The starting design is an antibody Fv that sits against the FAS1 domain of fasciclin-like arabinogalactan protein 21 from Arabidopsis thaliana, engaging it with both the heavy chain (HC) and the light chain (LC). All structures and binding outcomes described here are computed, not measured.

Target sequence: TLFAIEDASFFNTSSLHPLFLKQLLHYHTLPLMLSMDDLLKKPQGTCLPTLLHHKSVQISTVNQESRTAEVNHVRITHPDMFLGDSLVIHGVIGPFSPL

Starting design: VH: EVQLVESGGGLVQPGGSLRLSCAASGFTIKYNFMNWVRQAPGKGLEWVGEIGSIYHDGTTHYAESVKGRFTISRDDSKNSLYLQMNSLKTEDTAVYYCARIDDIPDSGGGPHLFMDPWGQGTTVTVSS VL: DIVMTQTPLSLSVTPGQPASISCKSSQSLGLYFGFTDLNWVLQKPGQSPQRLIYEVSNRASGVPDRFSGSGSGTDFTLKISRVEAEDVGVYYCMQMKEDITFGQGTKLEIK

A model of the two together, with the target as the first chain:
Amino acid sequence: TLFAIEDASFFNTSSLHPLFLKQLLHYHTLPLMLSMDDLLKKPQGTCLPTLLHHKSVQISTVNQESRTAEVNHVRITHPDMFLGDSLVIHGVIGPFSPL
Amino acid sequence: EVQLVESGGGLVQPGGSLRLSCAASGFTIKYNFMNWVRQAPGKGLEWVGEIGSIYHDGTTHYAESVKGRFTISRDDSKNSLYLQMNSLKTEDTAVYYCARIDDIPDSGGGPHLFMDPWGQGTTVTVSS
Amino acid sequence: DIVMTQTPLSLSVTPGQPASISCKSSQSLGLYFGFTDLNWVLQKPGQSPQRLIYEVSNRASGVPDRFSGSGSGTDFTLKISRVEAEDVGVYYCMQMKEDITFGQGTKLEIK
């Protein structure tokens, strides 16, 4: 699953270091295929592995009635943006942070 | 209650082999990075190696001092971690601990990471 | 390998007095996302290691507030504001950025 960052201003702040871009991509990518339906079924507080070594994200908020969720307290704005056989993409409002 | 219990330590001659076990309870071992850490008599802690979760294809990494001689494995059906030690040397004499890498949820960001719990340790003595 | 260097290696403290332990890494433990995988572990006499501080400054559950951690980059510090008899043991810093490594340990004794 890939969480695509939709905040265009995040990418306007400079030429980004290649190592930073790799780490950013890996932290926003899970080795799991989770649709929005799958995410909404997870208990709130569930920690999910990422492709960044030793690093996880958490499903911080789940509301099945409104079909909304947050990961690391970042809102999913476009769930199921892409649903393929080997890849799922969701749009998120901004980058995940350990803050 | 989350617990780790090591077993299988003992006395072995140099060049011998020994297999340590670590039984986990209160959590499912395959979803975590698991580690072996050792402590020689009167010395500090030394990391031995790790095995990744099923999401990391169970990839192993080892300290240079044991690479090629030690093998970490996991049996998901027994919820247990293993350390196979071959070609043992006297400097391998230590208390061997298993430990879990755990995630701590955070109220403002992503999860924090630390090593918890630790087992009680099992003693390996390599002596003529 | 990231080398972790602790100073001092031994510390003898009068009860009620402060203690400070330094840990230096051979390379920065920071990631671009602000992660700093520097932990502190305590091994009391005759016991297994136990959690103390995670991610530089966060106290593990059950750790008294007289313990505090600080630092960034390559320089980290553990402080005990008022040492008590129960604080004796060996304190290790450890990094988890890459393959895990420990400092040499600092033995804390009561004078």
């Amino acid at each position: 699953t890939l969480f695509a960052i939709e905040d265009a201003s995040f990418f306007n702040t400079s030429s980004l270091h290649p190592l930073f871009l790799k780490q950013l991509l890996h932290y926003h990518t899970l080795p799991l295929m989770l649709s929005m339906d799958d995410l909404l079924k997870k208990p709130q507080g569930t920690c999910l592995p990422t492709l960044l070594h030793h690093k996880s994200v958490q499903i911080s908020t789940v509301n099945q009635e409104s079909r909304t969720a947050e990961v690391n307290h970042v809102r999913i704005t476009h769930p199921d943006m892409f649903l393929g056989d080997s890849l799922v993409i969701h749009g998120v409002i901004g980058p995940f942070s350990p803050l | 209650e989350v617990q780790l219990v090591e077993s299988g330590g003992g006395l072995v001659q140099p060049g011998g082999s020994l297999r340590l076990s670590c039984a986990a309870s209160g959590f499912t071992i395959k979803y975590n990075f698991m580690n072996w850490v050792r402590q020689a008599p009167g010395k500090g802690l030394e990391w031995v190696g790790e095995i990744g979760s099923i999401y990391h294809d169970g990839t192993t990494h080892y300290a240079e001092s044991v690479k090629g001689r030690f093998t970490i494995s996991r049996d998901d059906s027994k919820n247990s971690l293993y350390l196979q030690m071959n070609s043992l040397k006297t400097e391998d004499t230590a208390v061997y601990y298993c430990a879990r890498i755990d995630d701590i949820p955070d109220s403002g960001g992503g999860p924090h990471l630390f090593m918890d719990p630790w087992g009680q340790g099992t003693t390996v003595t390599v002596s003529s | 390998d990231i080398v972790m260097t602790q100073t001092p290696l031994s510390l003898s403290v009068t009860p009620g007095q402060p203690a400070s332990i330094s840990c230096k890494s051979s390379q920065s433990l920071g990631l671009y996302f602000g992660f700093t995988d520097l932990n502190w572990v305590l091994q009391k006499p005759g016991q297994s290691p136990q959690r103390l501080i995670y991610e530089v400054s966060n106290r593990a559950s059950g750790v008294p507030d007289r313990f505090s951690g600080s630092g960034s980059g390559t320089d980290f510090t553990l402080k005990i504001s008022r040492v008590e008899a129960e604080d004796v043991g060996v304190y290790y810093c450890m990094q988890m950025k890459e393959d895990i490594t420990f400092g040499q340990g600092t033995k804390l004794e009561i004078k």

Numbering runs sequentially along each chain, not by an antibody scheme. Binder residues carry HC or LC, and unprefixed residues belong to the target.

In CDR-L1, LC Y32, LC F33 and LC F35 cover a largely hydrophobic patch that includes the helical residues L19, F20 and Y27. CDR-H3 lies against the target's strands, with HC P111 resting on C47, S56, V57 and Q58. A target loop meets both chains: HC F33 and HC E50 hold H53 and H54, while LC D37 forms a salt bridge with K55. This design is the first reference. Each step mutates the reference and replaces it only if the variant ranks higher.

Step 1, HC D103I, is predicted to weaken binding. The CDR-H3 aspartate lies against C47 and hydrogen-bonds to S56. Isoleucine's side chain cannot make that bond, a likely cost, although the variant cannot be placed reliably on the target.

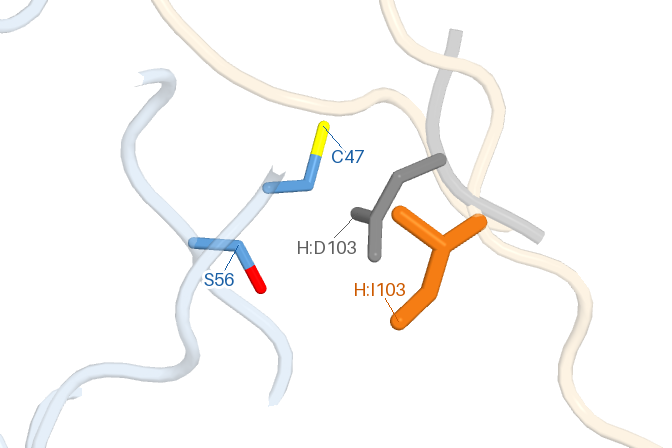
HC D103I near C47 and S56, with the old side chain in gray, the new one in orange and target residues in blue. Throughout, dashed lines are the polar contacts of just the one model drawn; some don't hold up in repeat predictions, and the text doesn't count them.

Step 2, HC D103S, ranks lower too. Serine can hydrogen-bond, but it is shorter than aspartate and uncharged. No dependable structure emerges, so it is only an inference that polarity alone is not enough beside S56.

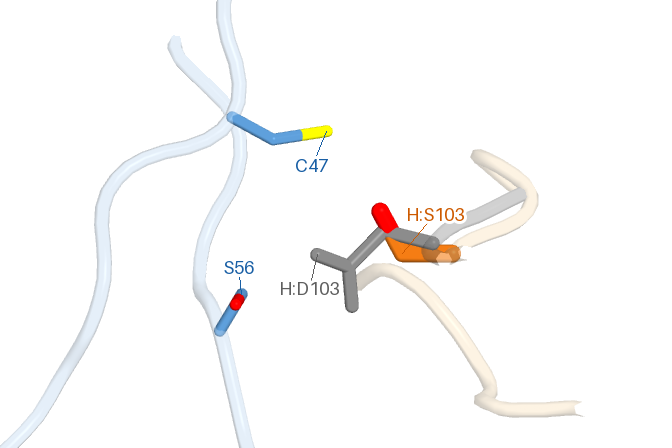
HC D103S beside target residues C47 and S56.

Step 3 combines HC E50S, HC G109S and LC G34L, and comes out behind in the prediction. Shortening HC E50 probably sacrifices its hydrogen bonds to H53 and H54. HC G109 bonds to Q58 through its backbone and LC G34 grazes P98, and replacing such glycines can strain a loop. The new arrangement is uncertain, and the effects cannot be separated.

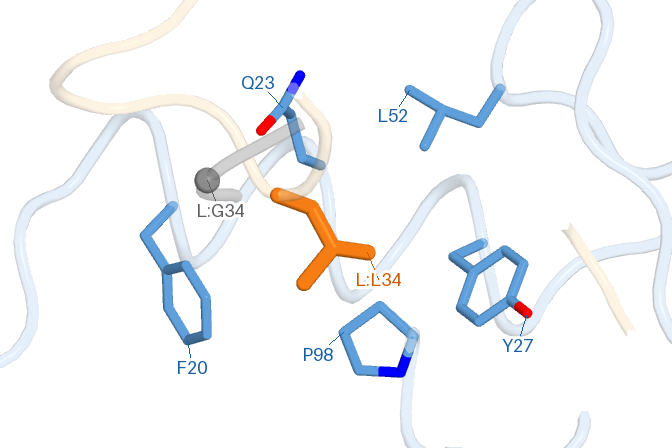
LC G34L with F20, Q23, Y27, L52 and P98, the old binder overlaid on the new pose.

Step 4, HC F33E, is predicted to be tolerated, leaving the reference unchanged. The CDR-H1 ring rests against H53 and H54. Glutamate might substitute polar interactions with these histidines, but the model is too uncertain to show any.

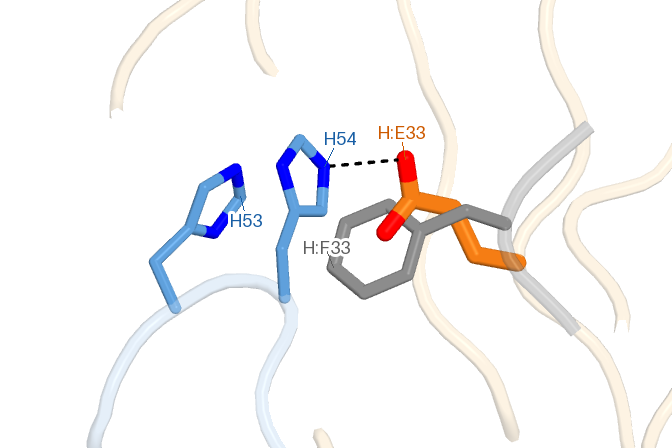
HC F33E next to H53 and H54.

In step 5, HC Y55V, HC S107T and LC K97Q together are expected to reduce affinity. HC Y55 in CDR-H2 covers P31, L32 and P49, the HC S107 backbone bonds to H73, and LC K97 only brushes H53. Losing the broad tyrosine ring is a plausible cause, though neither a single mutant nor a trustworthy pose confirms it.

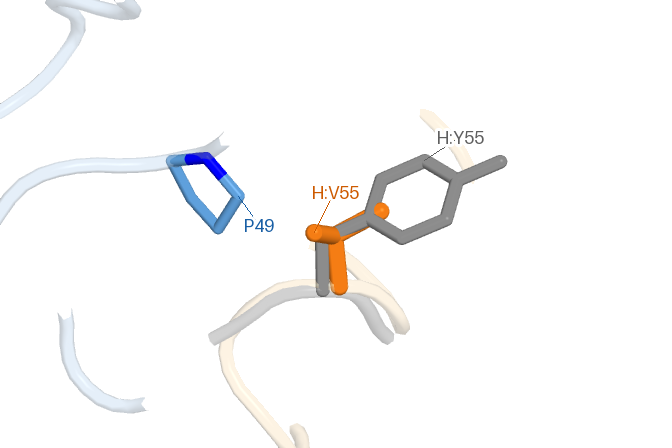
HC Y55V near P49, with the old binder superimposed on the new pose.

Step 6 introduces HC D103P, HC L113Q and LC F33P, and ranks about level with the reference, which stays. The binder shifts. HC P103 keeps a bond to S56 through its backbone, and HC Q113 adds a hydrogen bond to the H54 backbone. LC P33 retains Y27 and P98 but exchanges F20, Q23 and L52 for F96 and S97, while CDR-H3 loses its bonds to H73. Gains and losses appear to cancel.

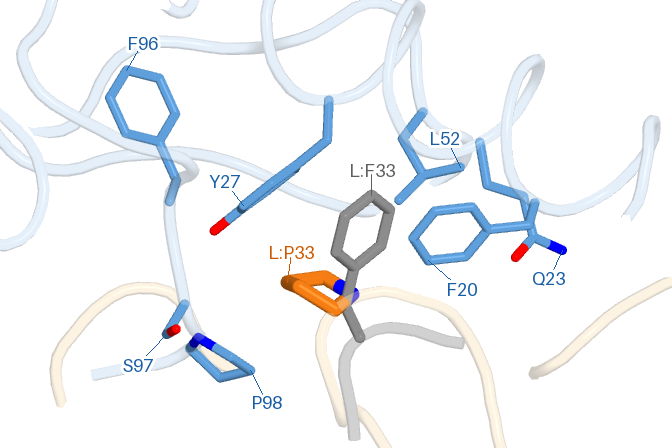
LC F33P among F20, Q23, Y27, L52, F96, S97 and P98.

Step 7, with HC F33N, HC G108S and LC F33L, is predicted to be damaging. It removes aromatic rings from both the histidine pair and the helical patch, and alters a glycine lying lightly against H73 and L99. Reduced packing may be responsible, but the new contacts cannot be established.

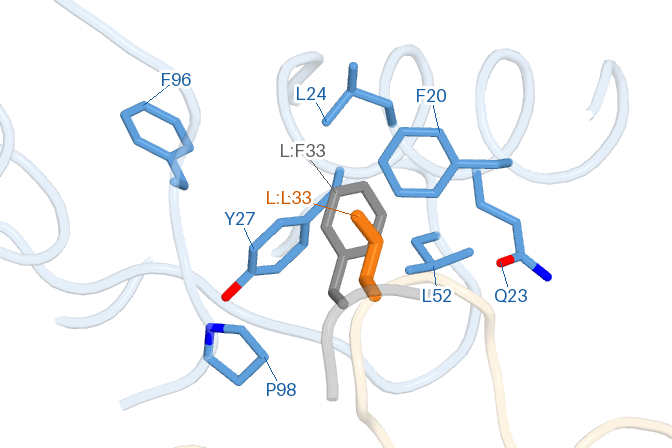
LC F33L with nearby F20, Q23, L24, Y27 and L52.

Step 8 makes HC I101E, LC F33I and LC K97G, and ranks higher, becoming the reference. HC E101 preserves the packing against H54 and adds a hydrogen bond, a natural pairing of carboxylate and histidine. LC I33 keeps F20, Q23, Y27 and L52, and trades P98 for L24 and S97. LC G97 only skims the histidines. Elsewhere, LC Y32 gains packing on Q23 and LC M96 loses its backbone bond to H54. The new bond and the repacking may both help, but credit belongs to the set.

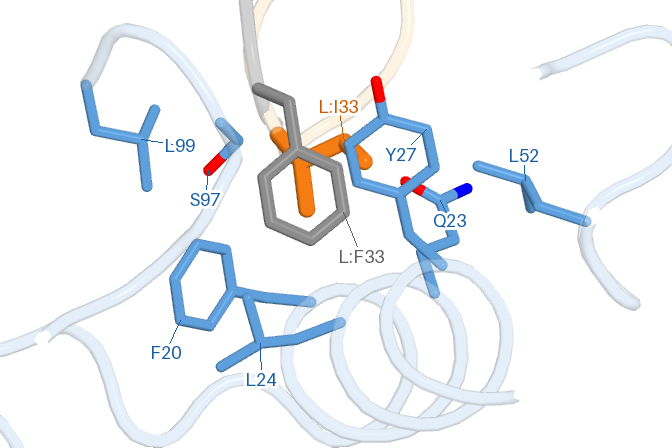
LC F33I among F20, Q23, L24, Y27, L52, S97 and L99.

Step 9 pairs HC P105Q with HC G110L and comes out behind in the prediction. In the reference, HC P105 is in marginal contact with G45, C47 and Q58, as is HC G110 with Y27 and N72. Proline and glycine often set loop shape, so CDR-H3 may be disturbed, though no reliable structure shows this.

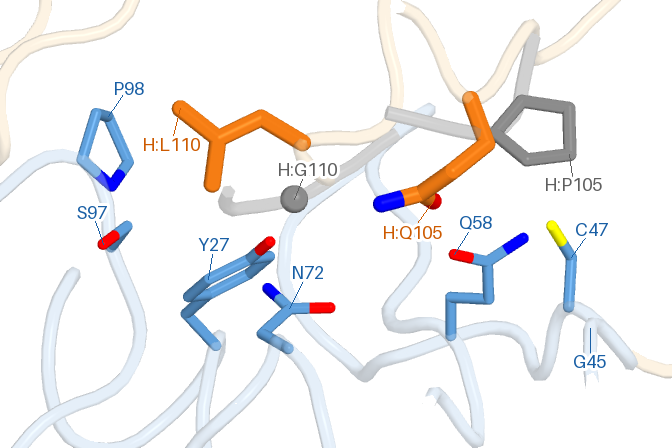
HC P105Q and HC G110L with Y27, G45, C47, Q58, N72, S97 and P98.

Step 10, LC E98Y, is predicted to weaken binding greatly. This CDR-L3 glutamate hardly reaches H53, and the variant's placement is unresolved, so the contacts do not explain so large an effect.

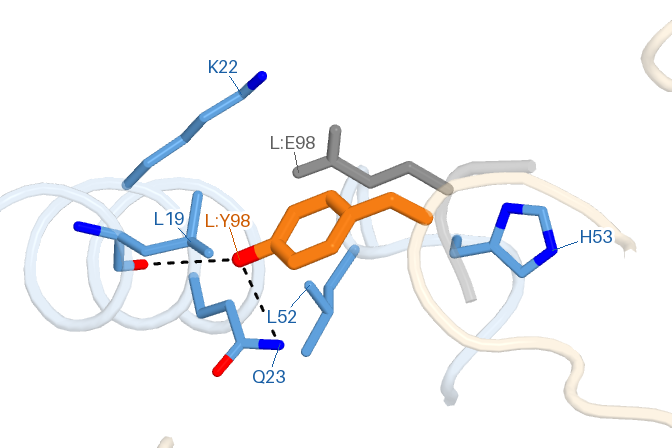
LC E98Y with L19, K22, Q23, L52 and H53, the old binder overlaid on the new pose.

Step 11, HC E50Q with HC G110L, probably ranks lower and is not kept. The leucine gains packing against P98, but HC Q50 loses the hydrogen bond to H54. HC F33 also lets go of H53, and HC E101 no longer packs against H54. A looser hold on the histidines may outweigh the new contacts.

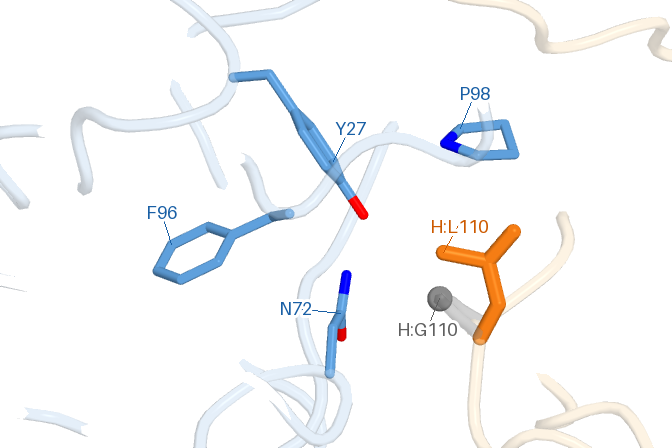
HC G110L near Y27, N72, F96 and P98.

Step 12, HC G110I, is expected to enhance affinity and is carried forward. Where glycine offered little surface, isoleucine packs against N72 and P98, and LC I33 gains a backbone-to-backbone bond with L99. CDR-H3 gives up its bonds to H73 and the packing of HC E101 on H54. This mutation stands alone, so the gain is its own, plausibly from filling space beside P98.

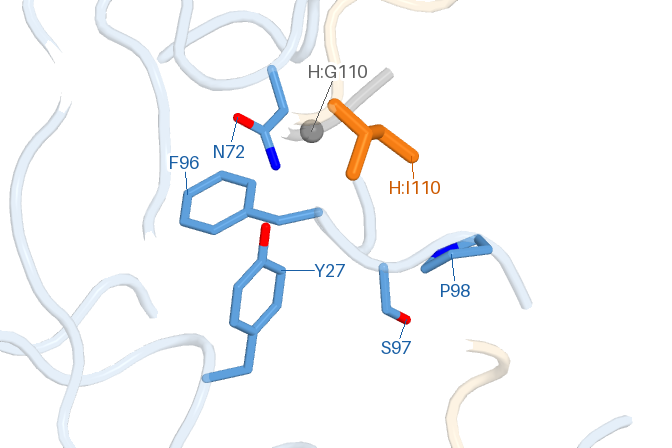
HC G110I near Y27, N72, F96, S97 and P98.

Step 13 combines HC L113A and LC D37S, and comes out ahead in the prediction, giving a new reference. Alanine largely withdraws from H54, and serine replaces the salt bridge to K55 with a hydrogen bond. LC I33 loses L52, but HC E50 regains its bond to H53, and HC E101 and LC I100 now press against H54. The smaller side chains may together let the target loop settle between the chains.

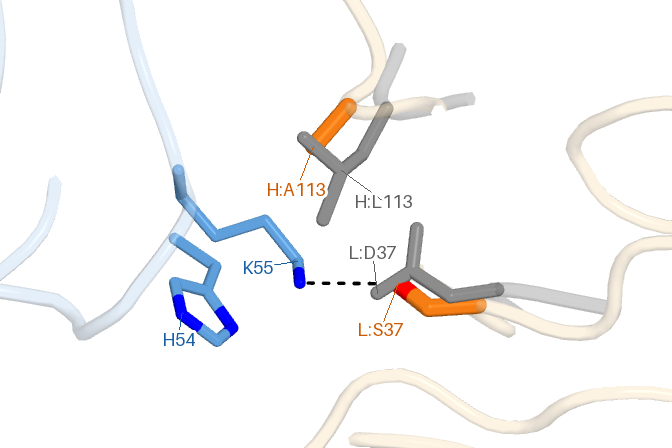
HC L113A and LC D37S around H54 and K55.

Step 14 brings in HC E50N, HC I110V and LC I33F, and ranks far lower. HC N50 loses the bonds to H53 and H54, and HC F33 parts from both. HC V110 scarcely reaches P98. LC F33 still covers the helix but lacks the backbone bond to L99. Any of these losses could contribute, and new contacts with L52 and K55 evidently do not compensate.

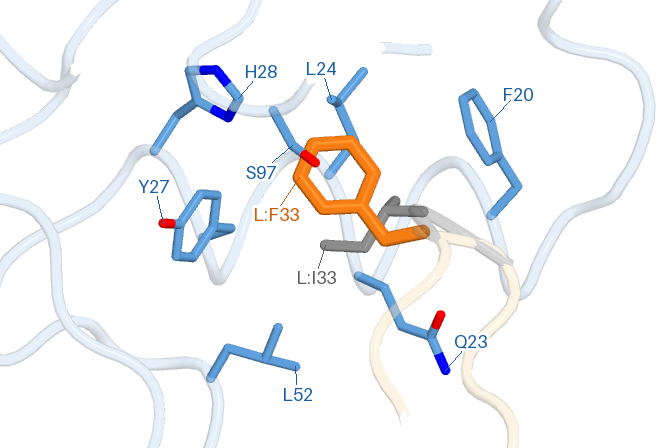
LC I33F among F20, Q23, L24, Y27, H28, L52 and S97.

Step 15, LC G30L with LC I33L, leaves predicted binding about the same and is not adopted. LC position 30 has no lasting target contact with either residue. LC L33 reproduces the isoleucine's contacts, suggesting that either aliphatic side chain suits this patch.

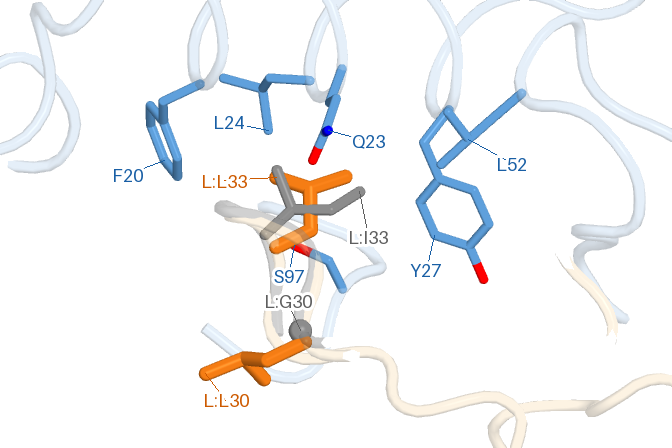
LC G30L and LC I33L with F20, Q23, L24, Y27, L52 and S97.

The best design overall is the one from step 13, carrying HC I101E, HC G110I, HC L113A, LC F33I, LC D37S and LC K97G. It ranks far higher than the start, and its interface is modelled with moderate confidence.

Final design: VH: EVQLVESGGGLVQPGGSLRLSCAASGFTIKYNFMNWVRQAPGKGLEWVGEIGSIYHDGTTHYAESVKGRFTISRDDSKNSLYLQMNSLKTEDTAVYYCAREDDIPDSGGIPHAFMDPWGQGTTVTVSS VL: DIVMTQTPLSLSVTPGQPASISCKSSQSLGLYIGFTSLNWVLQKPGQSPQRLIYEVSNRASGVPDRFSGSGSGTDFTLKISRVEAEDVGVYYCMQMGEDITFGQGTKLEIK

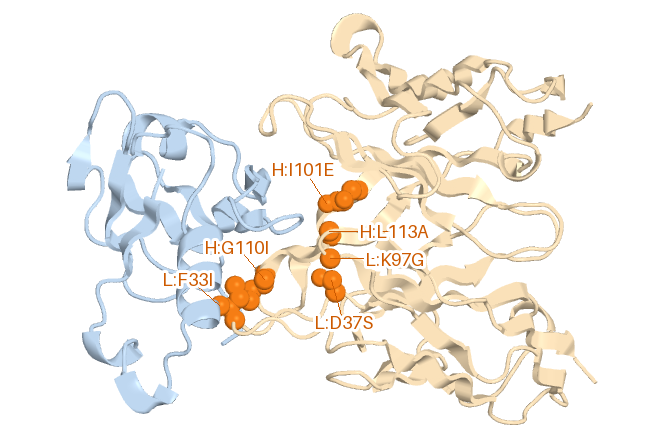
The final complex, with the target in pale blue, the binder in pale orange and side chains that differ from the start as orange spheres.

Against this target, the predictions favor acidic hydrogen-bond partners at HC 50 and HC 101 for the loop bearing H53 and H54. Phenylalanine at HC 33 packs alongside, although glutamate is tolerated in the starting design. Small residues at HC 113 and LC 37 are favored as a pair, with the latter polar enough to bond to K55. On the helical patch, the favored arrangement is isoleucine or leucine at LC 33 among the aromatics LC Y32 and LC F35. In CDR-H3, it is isoleucine at HC 110 against P98, proline at HC 111 on the strands and aspartate at HC 103 beside S56.

The predictions argue against isoleucine or serine at HC 103 and tyrosine at LC 98. Replacing HC E50 or shrinking HC Y55 also looks risky, though that evidence comes only from combined mutations.